# Designing a nanobody against a staphylococcal XRE family regulator

The target is an XRE family transcriptional regulator from Staphylococcus, possibly just one domain of it. The binder is a 114-residue nanobody.

Target sequence: MKARPLNYRDRRFMGYRIANFRTNAEETQVQFSSRYKVKSLAVIRWECGENIPKMNVLKQMAIDFNTTVEWILYGEGEKDERSPMDQTKSWNVR

Starting nanobody: QVQLQESGGGLVQAGGSLRLSCAASGSISRNDPMGWYRQAPGKQREFVAISFGKFLKYAGSVKGRFTISRDNAKNTVYLQMNSLEPEDTAVYYCNVETRRVEYWGQGTQVTVSA

A model of the two together, with the target as the first chain:
Amino acid sequence: MKARPLNYRDRRFMGYRIANFRTNAEETQVQFSSRYKVKSLAVIRWECGENIPKMNVLKQMAIDFNTTVEWILYGEGEKDERSPMDQTKSWNVR
Amino acid sequence: QVQLQESGGGLVQAGGSLRLSCAASGSISRNDPMGWYRQAPGKQREFVAISFGKFLKYAGSVKGRFTISRDNAKNTVYLQMNSLEPEDTAVYYCNVETRRVEYWGQGTQVTVSA
């Protein structure tokens, strides 16, 4: 199996990662949708976890934001911004 | 495990301001959303604001008046509430979503008098 299914929480977190890409690019949902030739409603639905972007969009998004499709969908792989930390100081920015 | 400690609630006159704080103890990631919800008596809990990385989102009723911010070094999220109205009266809850489970604070009361 090439990809595991996304449950509700997986889709919500995917939505947060996509919204964060757009925010880092300083773009509105309309501007962001133009990158992928979709309507802004599609971006809204990605960001709230209702829909998953199609694979061609995910591949282009991964290129655009220097990451992987796996990271966008699951938050897994090489782009984890937090390393393991002790519990008293577990939150620190890298 | 994550524990959340809210502070900053109180009584304020309409038009006034309050700043809520929520300190998280335990292991959280900058990739774990932190936010605020509120519940007025007899109503359902409603979303107020959330922070994830640079992404911020607000409920329509508070947009422009409330500002969420996050101090990652202190594991703390803040809610600056300006131009308060009586309808903002509620218990305000801090929330952290991890990939496995949600954590909630005990809540802090905000009361806005006319």

Residues are numbered sequentially along each chain, without an antibody numbering scheme. Every structure and every effect on binding described here comes from calculation, not experiment.

The starting design sits against a helical face of the target. From the binder's CDR1, Pro33 rests on target Phe13 and Tyr16. In CDR2, Ile50, Phe52 and Phe55 gather around that same tyrosine, and the backbone of Lys54 hydrogen-bonds to target Asn20. CDR3 supplies charge: Glu97 and Glu102 pair with target Arg12, and Arg99 with target Glu76.

Each mutant is compared with the parent sequence, meaning the best design so far. Changes always refer to the binder.

## 1. R30S, F55L and V101G

Phe55 in CDR2 packs against target Tyr16 and Ala19. Arg30 in CDR1 has no stable contact, and Val101 in CDR3 only grazes target Arg9.

This mutant is predicted to engage the target far less strongly than the parent sequence. No reliable pose emerges. Losing the Phe55 ring is a plausible cause, but the three changes cannot be separated.

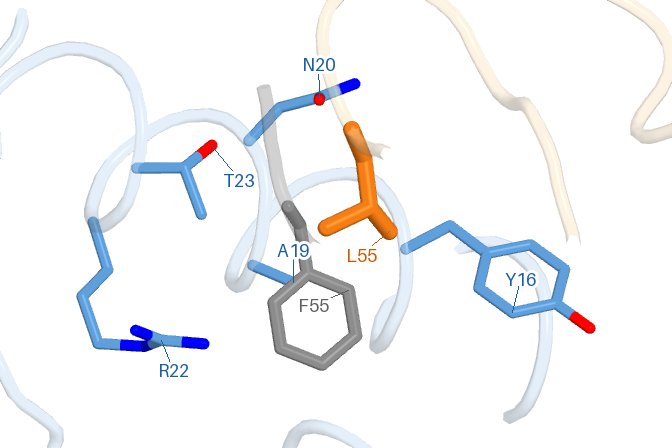
F55L near target Tyr16, Ala19 and Asn20, with the old side chain in gray, the new one in orange and target residues in blue. The close-ups each come from a single predicted structure, whose polar contacts are dashed; the text goes by what most predictions agree on, which may be fewer bonds.

## 2. I28Y

Ile28, in CDR1, makes no lasting contact with the target.

Calculations indicate that I28Y disfavors complex formation. The tyrosine finds no partner either, although the pose shifts and binder Glu97 gains packing against target Tyr16. These contacts do not explain the loss.

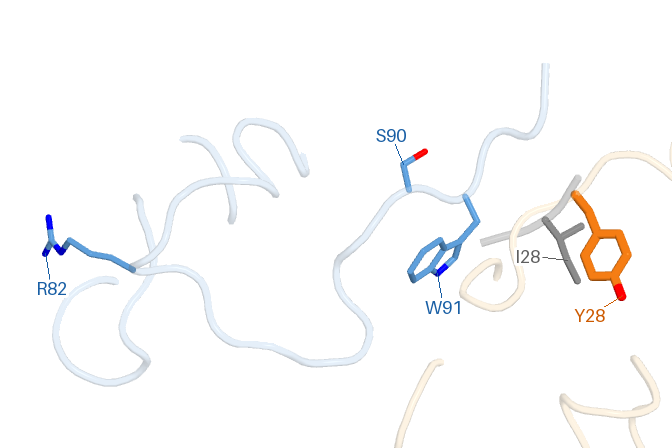
I28Y shown with target Arg82, Ser90 and Trp91.

## 3. S29Y, R99Q and R100D

In CDR3, Arg99 lies against target Phe13, hydrogen-bonds to the Gly75 backbone and pairs with Glu76. Binder Arg100 brushes target Arg9, while Ser29 in CDR1 has no steady partner.

Set against the parent sequence, the mutant has inferior predicted binding, and it cannot be placed with confidence. Glutamine cannot keep the salt bridge of Arg99, which may contribute alongside the other changes.

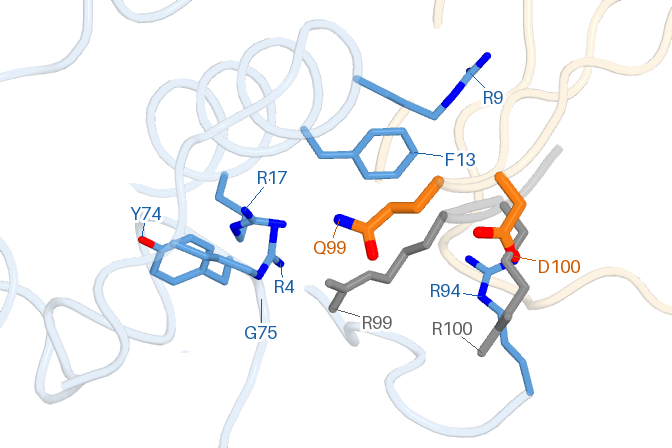
R99Q and R100D with target Arg9, Phe13, Tyr74 and Gly75.

## 4. N31F, K54R and E97D

Asn31 in CDR1 scarcely reaches target Phe13, and Lys54 bonds to target Asn20 through its backbone. Glu97 pairs with target Arg12, packs on Phe13 and hydrogen-bonds to Tyr16.

The prediction classes this mutant as strongly affinity-enhancing, and it becomes the parent sequence. In a shifted pose, Phe31 packs against target Trp71 and Glu81, and Arg54 keeps the backbone bond. Asp97 stays on target Phe13 but now pairs with Arg9. Binder Arg30 gains a hydrogen bond to the target's Glu81 backbone, and the backbone of binder Arg99 gains one to target Arg9.

A new aromatic contact and a repositioned acid could both help, though no single change can take the credit.

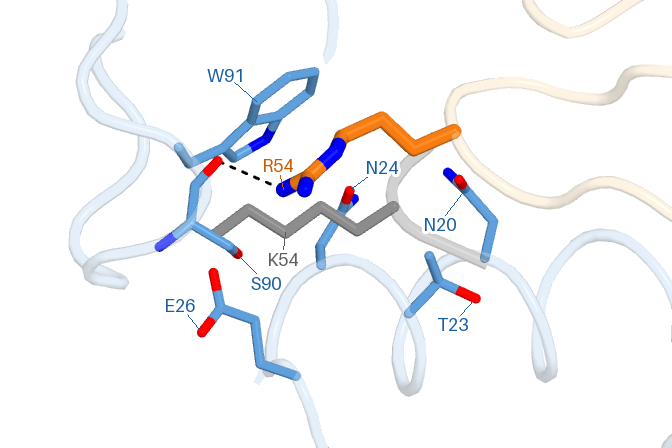
K54R with target Asn20, Thr23, Asn24 and Glu26.

## 5. R99P

Arg99 now hydrogen-bonds to the target's Tyr74 backbone and, through its own backbone, to Arg9. It also sits near the like charge of target Arg4.

For predicted binding, R99P is highly detrimental. Proline keeps the Arg9 bond and touches target Phe13, but cannot reach Tyr74. The pose moves, and binder Arg30 and Phe31 both lose target Glu81. A new salt bridge from binder Arg54 to target Glu26 apparently cannot compensate. The reach of arginine may be worth more than its nearby repulsion costs.

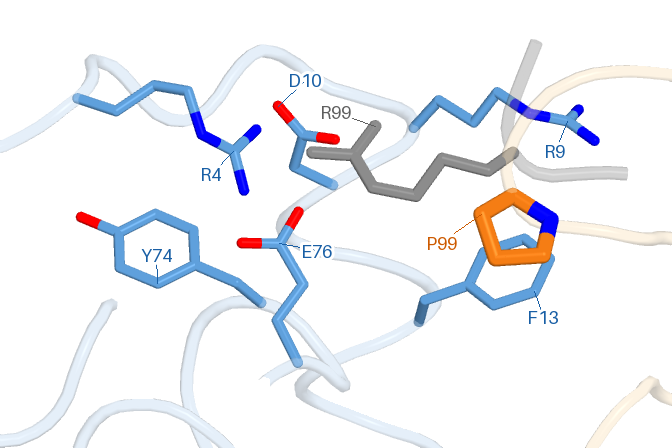
R99P with target Arg4, Arg9, Phe13 and Tyr74.

## 6. T98R

Thr98, in CDR3, hydrogen-bonds to target Arg9 through its backbone.

The T98R form is expected to grip the target much less tightly, and it yields no dependable pose. Since the original contact uses the backbone, the long side chain may act indirectly by disturbing the loop.

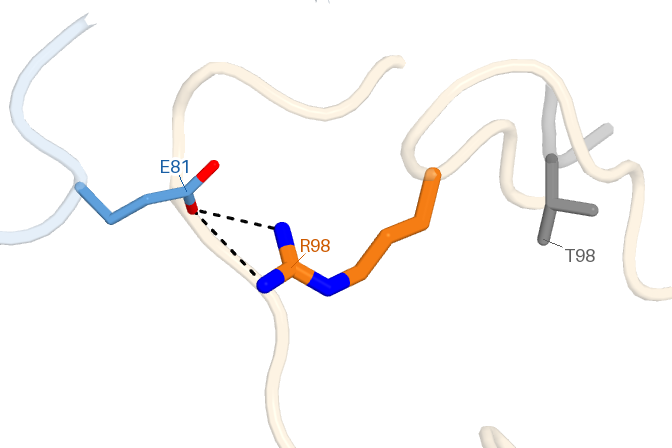
T98R shown with target Glu81.

## 7. F52L

Phe52 of CDR2 lies across target Tyr16, Arg17 and Asn20.

The F52L mutant is computed to engage the target far more weakly than the parent sequence, with no credible placement. Leucine remains hydrophobic but lacks a broad, flat face, which is probably needed to cover this stretch of helix.

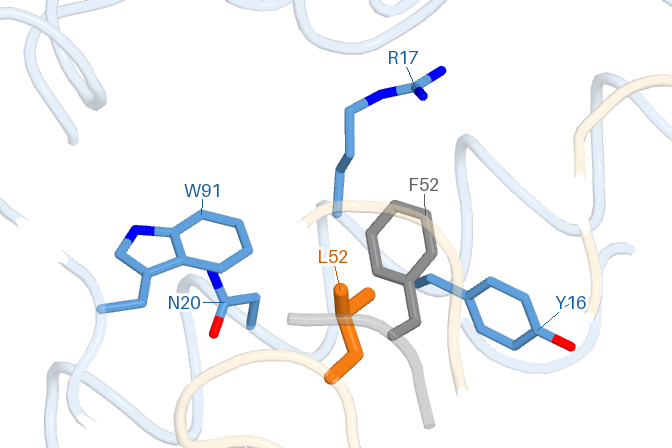
F52L with target Tyr16, Arg17, Asn20 and Trp91.

## 8. R30S, R54K and F55L

Arg30 bonds to the target's Glu81 backbone, and the Arg54 backbone to target Asn20. Phe55 covers target Tyr16, Ala19 and Asn20.

Calculations indicate that these changes strongly disfavor complex formation, leaving the pose uncertain. Lysine could still offer the backbone bond, so suspicion falls more on R30S and F55L, both shared with mutant 1. Neither is isolated here.

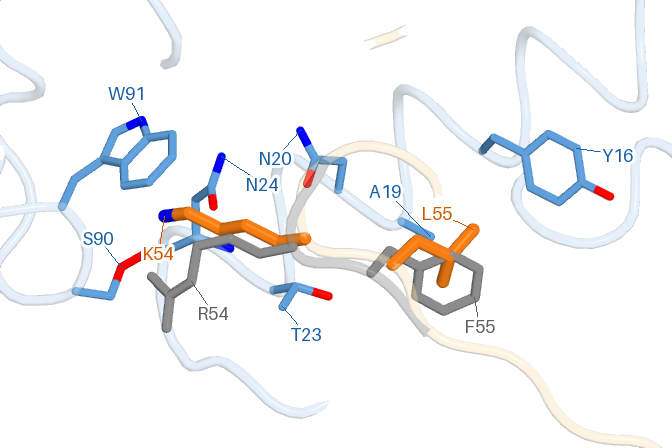
F55L and R54K, laid onto the earlier design's pose, with target Tyr16, Ala19, Asn20 and Asn24.

## 9. D97N

Asp97 in CDR3 forms a salt bridge with target Arg9 and rests against Phe13.

Compared with the parent sequence, D97N shows far inferior modelled binding and no trustworthy pose. Asparagine is almost the same size as aspartate but neutral, so the negative charge is the likely requirement beside this arginine-rich helix.

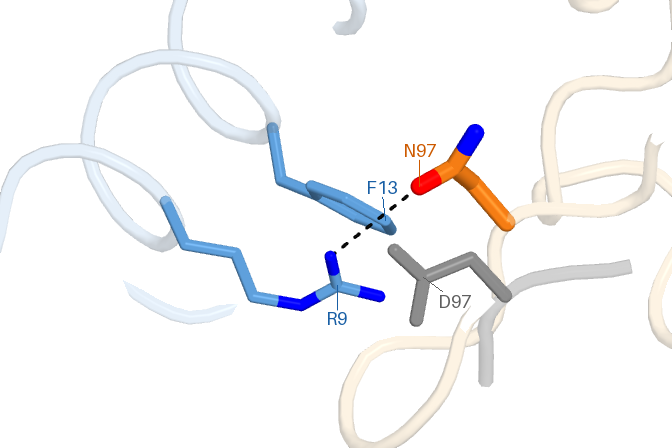
D97N with target Arg9 and Phe13.

## 10. T98E

This change places an acid at Thr98, whose backbone bonds to target Arg9.

The mutant is classed as sharply affinity-reducing in the prediction, and its position on the target is unresolved. Both charges now fare badly here, suggesting that size or loop shape matters more than the sign of the charge.

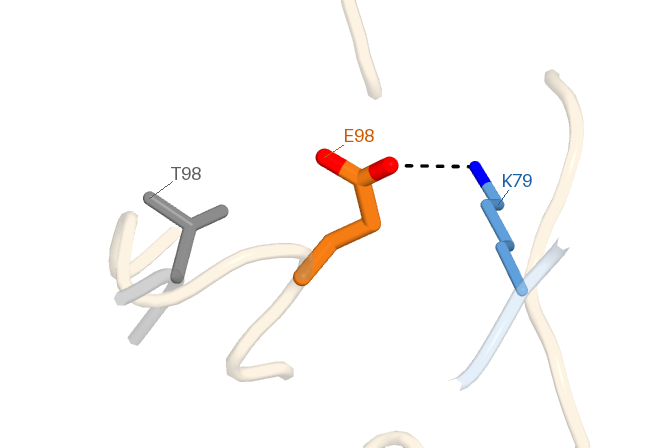
T98E shown with target Lys79.

## 11. G53R

Gly53, in CDR2, makes only glancing contact with target Asn20.

G53R is predicted to be very detrimental to binding. The arginine packs on Asn20, and binder Glu102 pairs with target Arg12. However, binder Phe31 loses target Trp71, and binder Arg30 loses its bond to target Glu81. The added bulk seems to displace more useful CDR1 contacts.

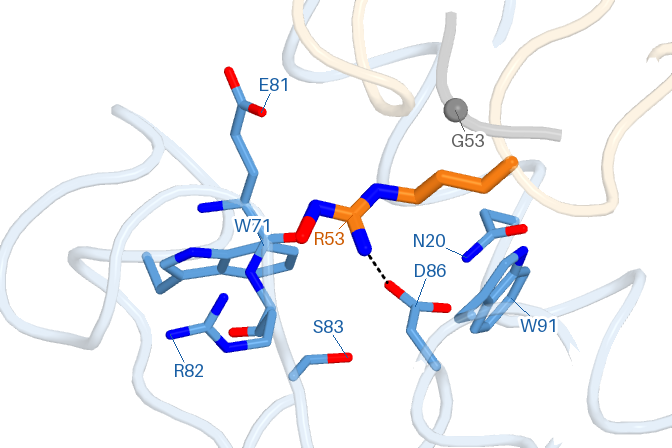
G53R with target Asn20, Trp71, Glu81 and Arg82.

## 12. F55I

Phe55, which rests on target Tyr16, Ala19 and Asn20, is changed on its own.

The F55I form is modelled to hold the target much less tightly, and no convincing pose is found. Together with the two mutants carrying F55L, this suggests that a branched aliphatic side chain cannot replace the ring.

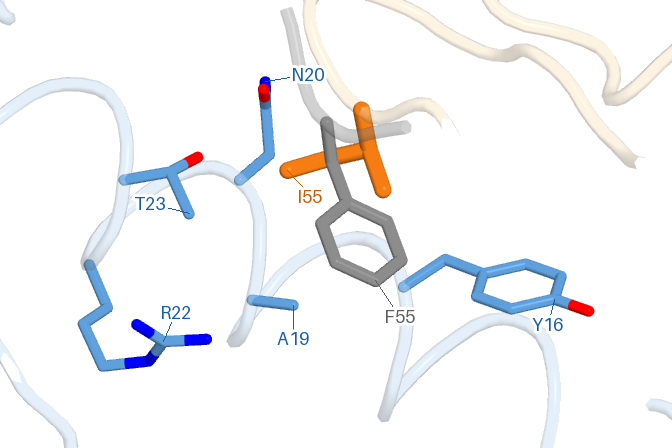
F55I with target Tyr16, Ala19, Asn20 and Thr23.

## 13. F52Y, R54N and T98I

Phe52 packs on target Tyr16, Arg17 and Asn20. The backbones of Arg54 and Thr98 bond to target Asn20 and Arg9, respectively.

Predicted engagement is far weaker than for the parent sequence. Tyr52 keeps the packing, and Asn54 keeps its bond while adding one to target Asn24. In the shifted pose, however, Ile98 has no stable contact, and binder Arg99 loses its bonds to target Arg9 and Tyr74. The loosened CDR3 points toward T98I, in line with the other changes there, but does not prove it responsible.

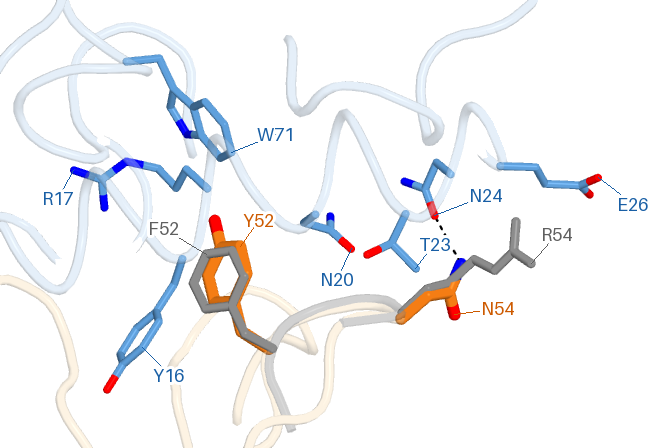
R54N and F52Y with target Tyr16, Arg17, Asn20 and Asn24.

## 14. S29N, R30N and F31H

All three changes fall in CDR1. Ser29 skims target Glu78, Arg30 bonds to the Glu81 backbone, and Phe31 packs on Trp71 and Glu81.

By calculation, the combination heavily disfavors complex formation and gives no reliable pose. The smaller, more polar histidine ring may suit Trp71 poorly, although its effect is mixed with those of its neighbors.

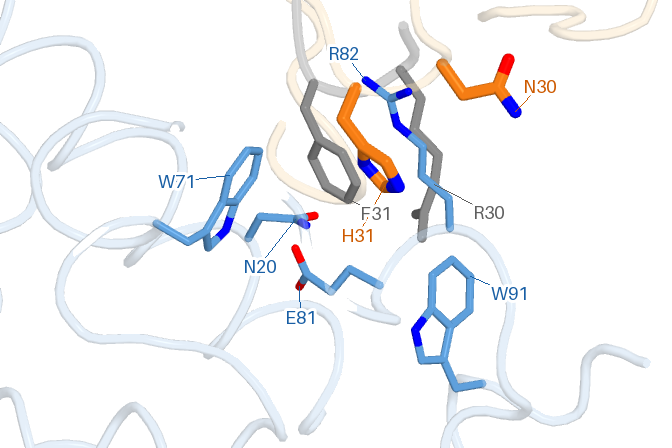
F31H and R30N, laid onto the earlier design's pose, with target Trp71, Glu81 and Arg82.

## 15. F31I

Here Phe31 alone is replaced, at its contact with target Trp71 and Glu81.

Against the parent sequence, predicted binding is greatly inferior. Isoleucine still touches Trp71 but misses Glu81, and binder Arg30 loses that residue too. The pose shifts, pairing binder Arg54 with target Glu26. The phenyl ring probably spans this patch in a way that a shorter hydrophobic group cannot.

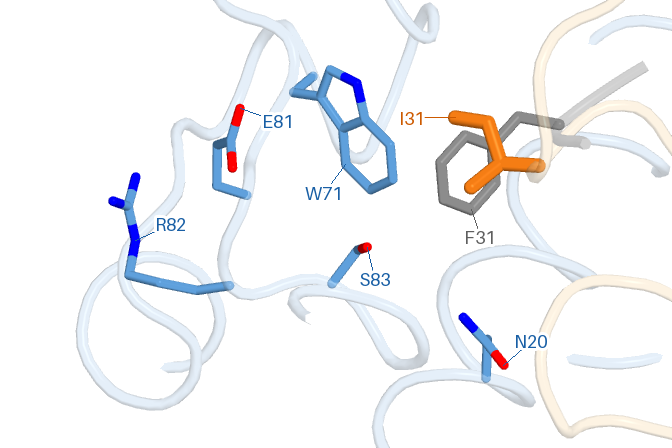
F31I with target Trp71, Glu81, Arg82 and Ser83.

## 16. R30Y

Arg30 donates a hydrogen bond to the backbone of target Glu81.

The prediction classes R30Y as roughly affinity-neutral, and the parent sequence is kept. Tyrosine only brushes target Gln87, and binder Phe31 loses its packing on Glu81. The Glu81 contacts therefore appear dispensable, so their loss alone is unlikely to explain the setbacks in earlier mutants.

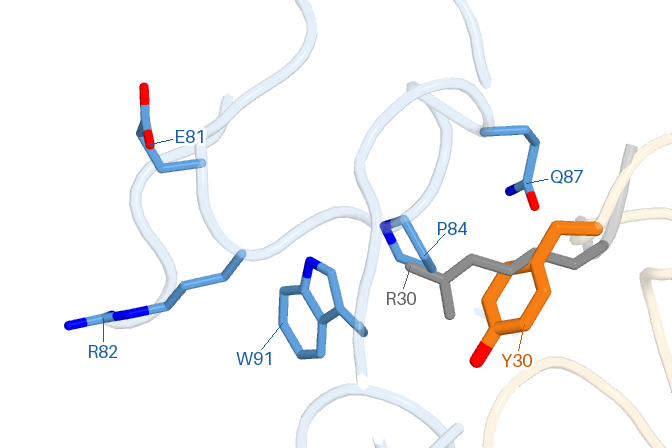
R30Y with target Glu81, Pro84 and Gln87.

## 17. P33A

Pro33, in CDR1, sits against target Phe13 and Tyr16.

For binding, P33A is predicted to be beneficial, and it is carried forward. Alanine keeps both contacts, and binder Phe52 now reaches target Phe13, although binder Thr98 loses its backbone bond to target Arg9. The smaller, less constrained residue may let the aromatic rings settle closer together.

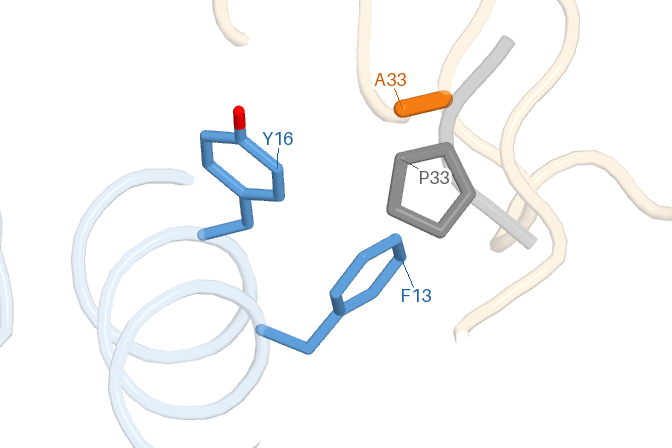
P33A with target Phe13 and Tyr16.

## What this target wants from a binder

The best design carries N31F, P33A, K54R and E97D. Its predicted binding is far better than that of the starting nanobody, and its interface is modelled with confidence.

Final sequence: QVQLQESGGGLVQAGGSLRLSCAASGSISRFDAMGWYRQAPGKQREFVAISFGRFLKYAGSVKGRFTISRDNAKNTVYLQMNSLEPEDTAVYYCNVDTRRVEYWGQGTQVTVSA

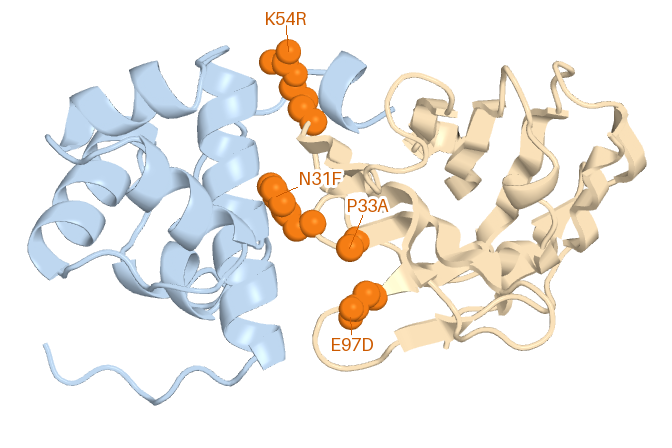
The whole final complex, with the target in pale blue, the binder in pale orange and side chains that differ from the start as orange spheres.

The predictions favor an aromatic cover for the target helix bearing Phe13, Tyr16 and Asn20. Binder Phe52 and Phe55 provide it, supported by Ile50 and a small alanine at 33. Binder Phe31 adds a second patch, on target Trp71, Arg82 and Ser83 in the final model.

They also favor matched charges in CDR3. Binder Asp97 pairs with target Arg9 and Arg12, while binder Arg99 pairs with target Asp10 and Glu76 despite lying near Arg17. Binder position 30 tolerates tyrosine, even though its arginine ends up paired with target Asp86. The separate value of binder Arg54, which bonds to target Asn20 and packs on Asn24, remains untested.

The changes to avoid, by these predictions, are aliphatic replacements for the rings at 31, 52 and 55, loss of charge at 97, proline at 99, and bulkier residues in place of Gly53 or Thr98.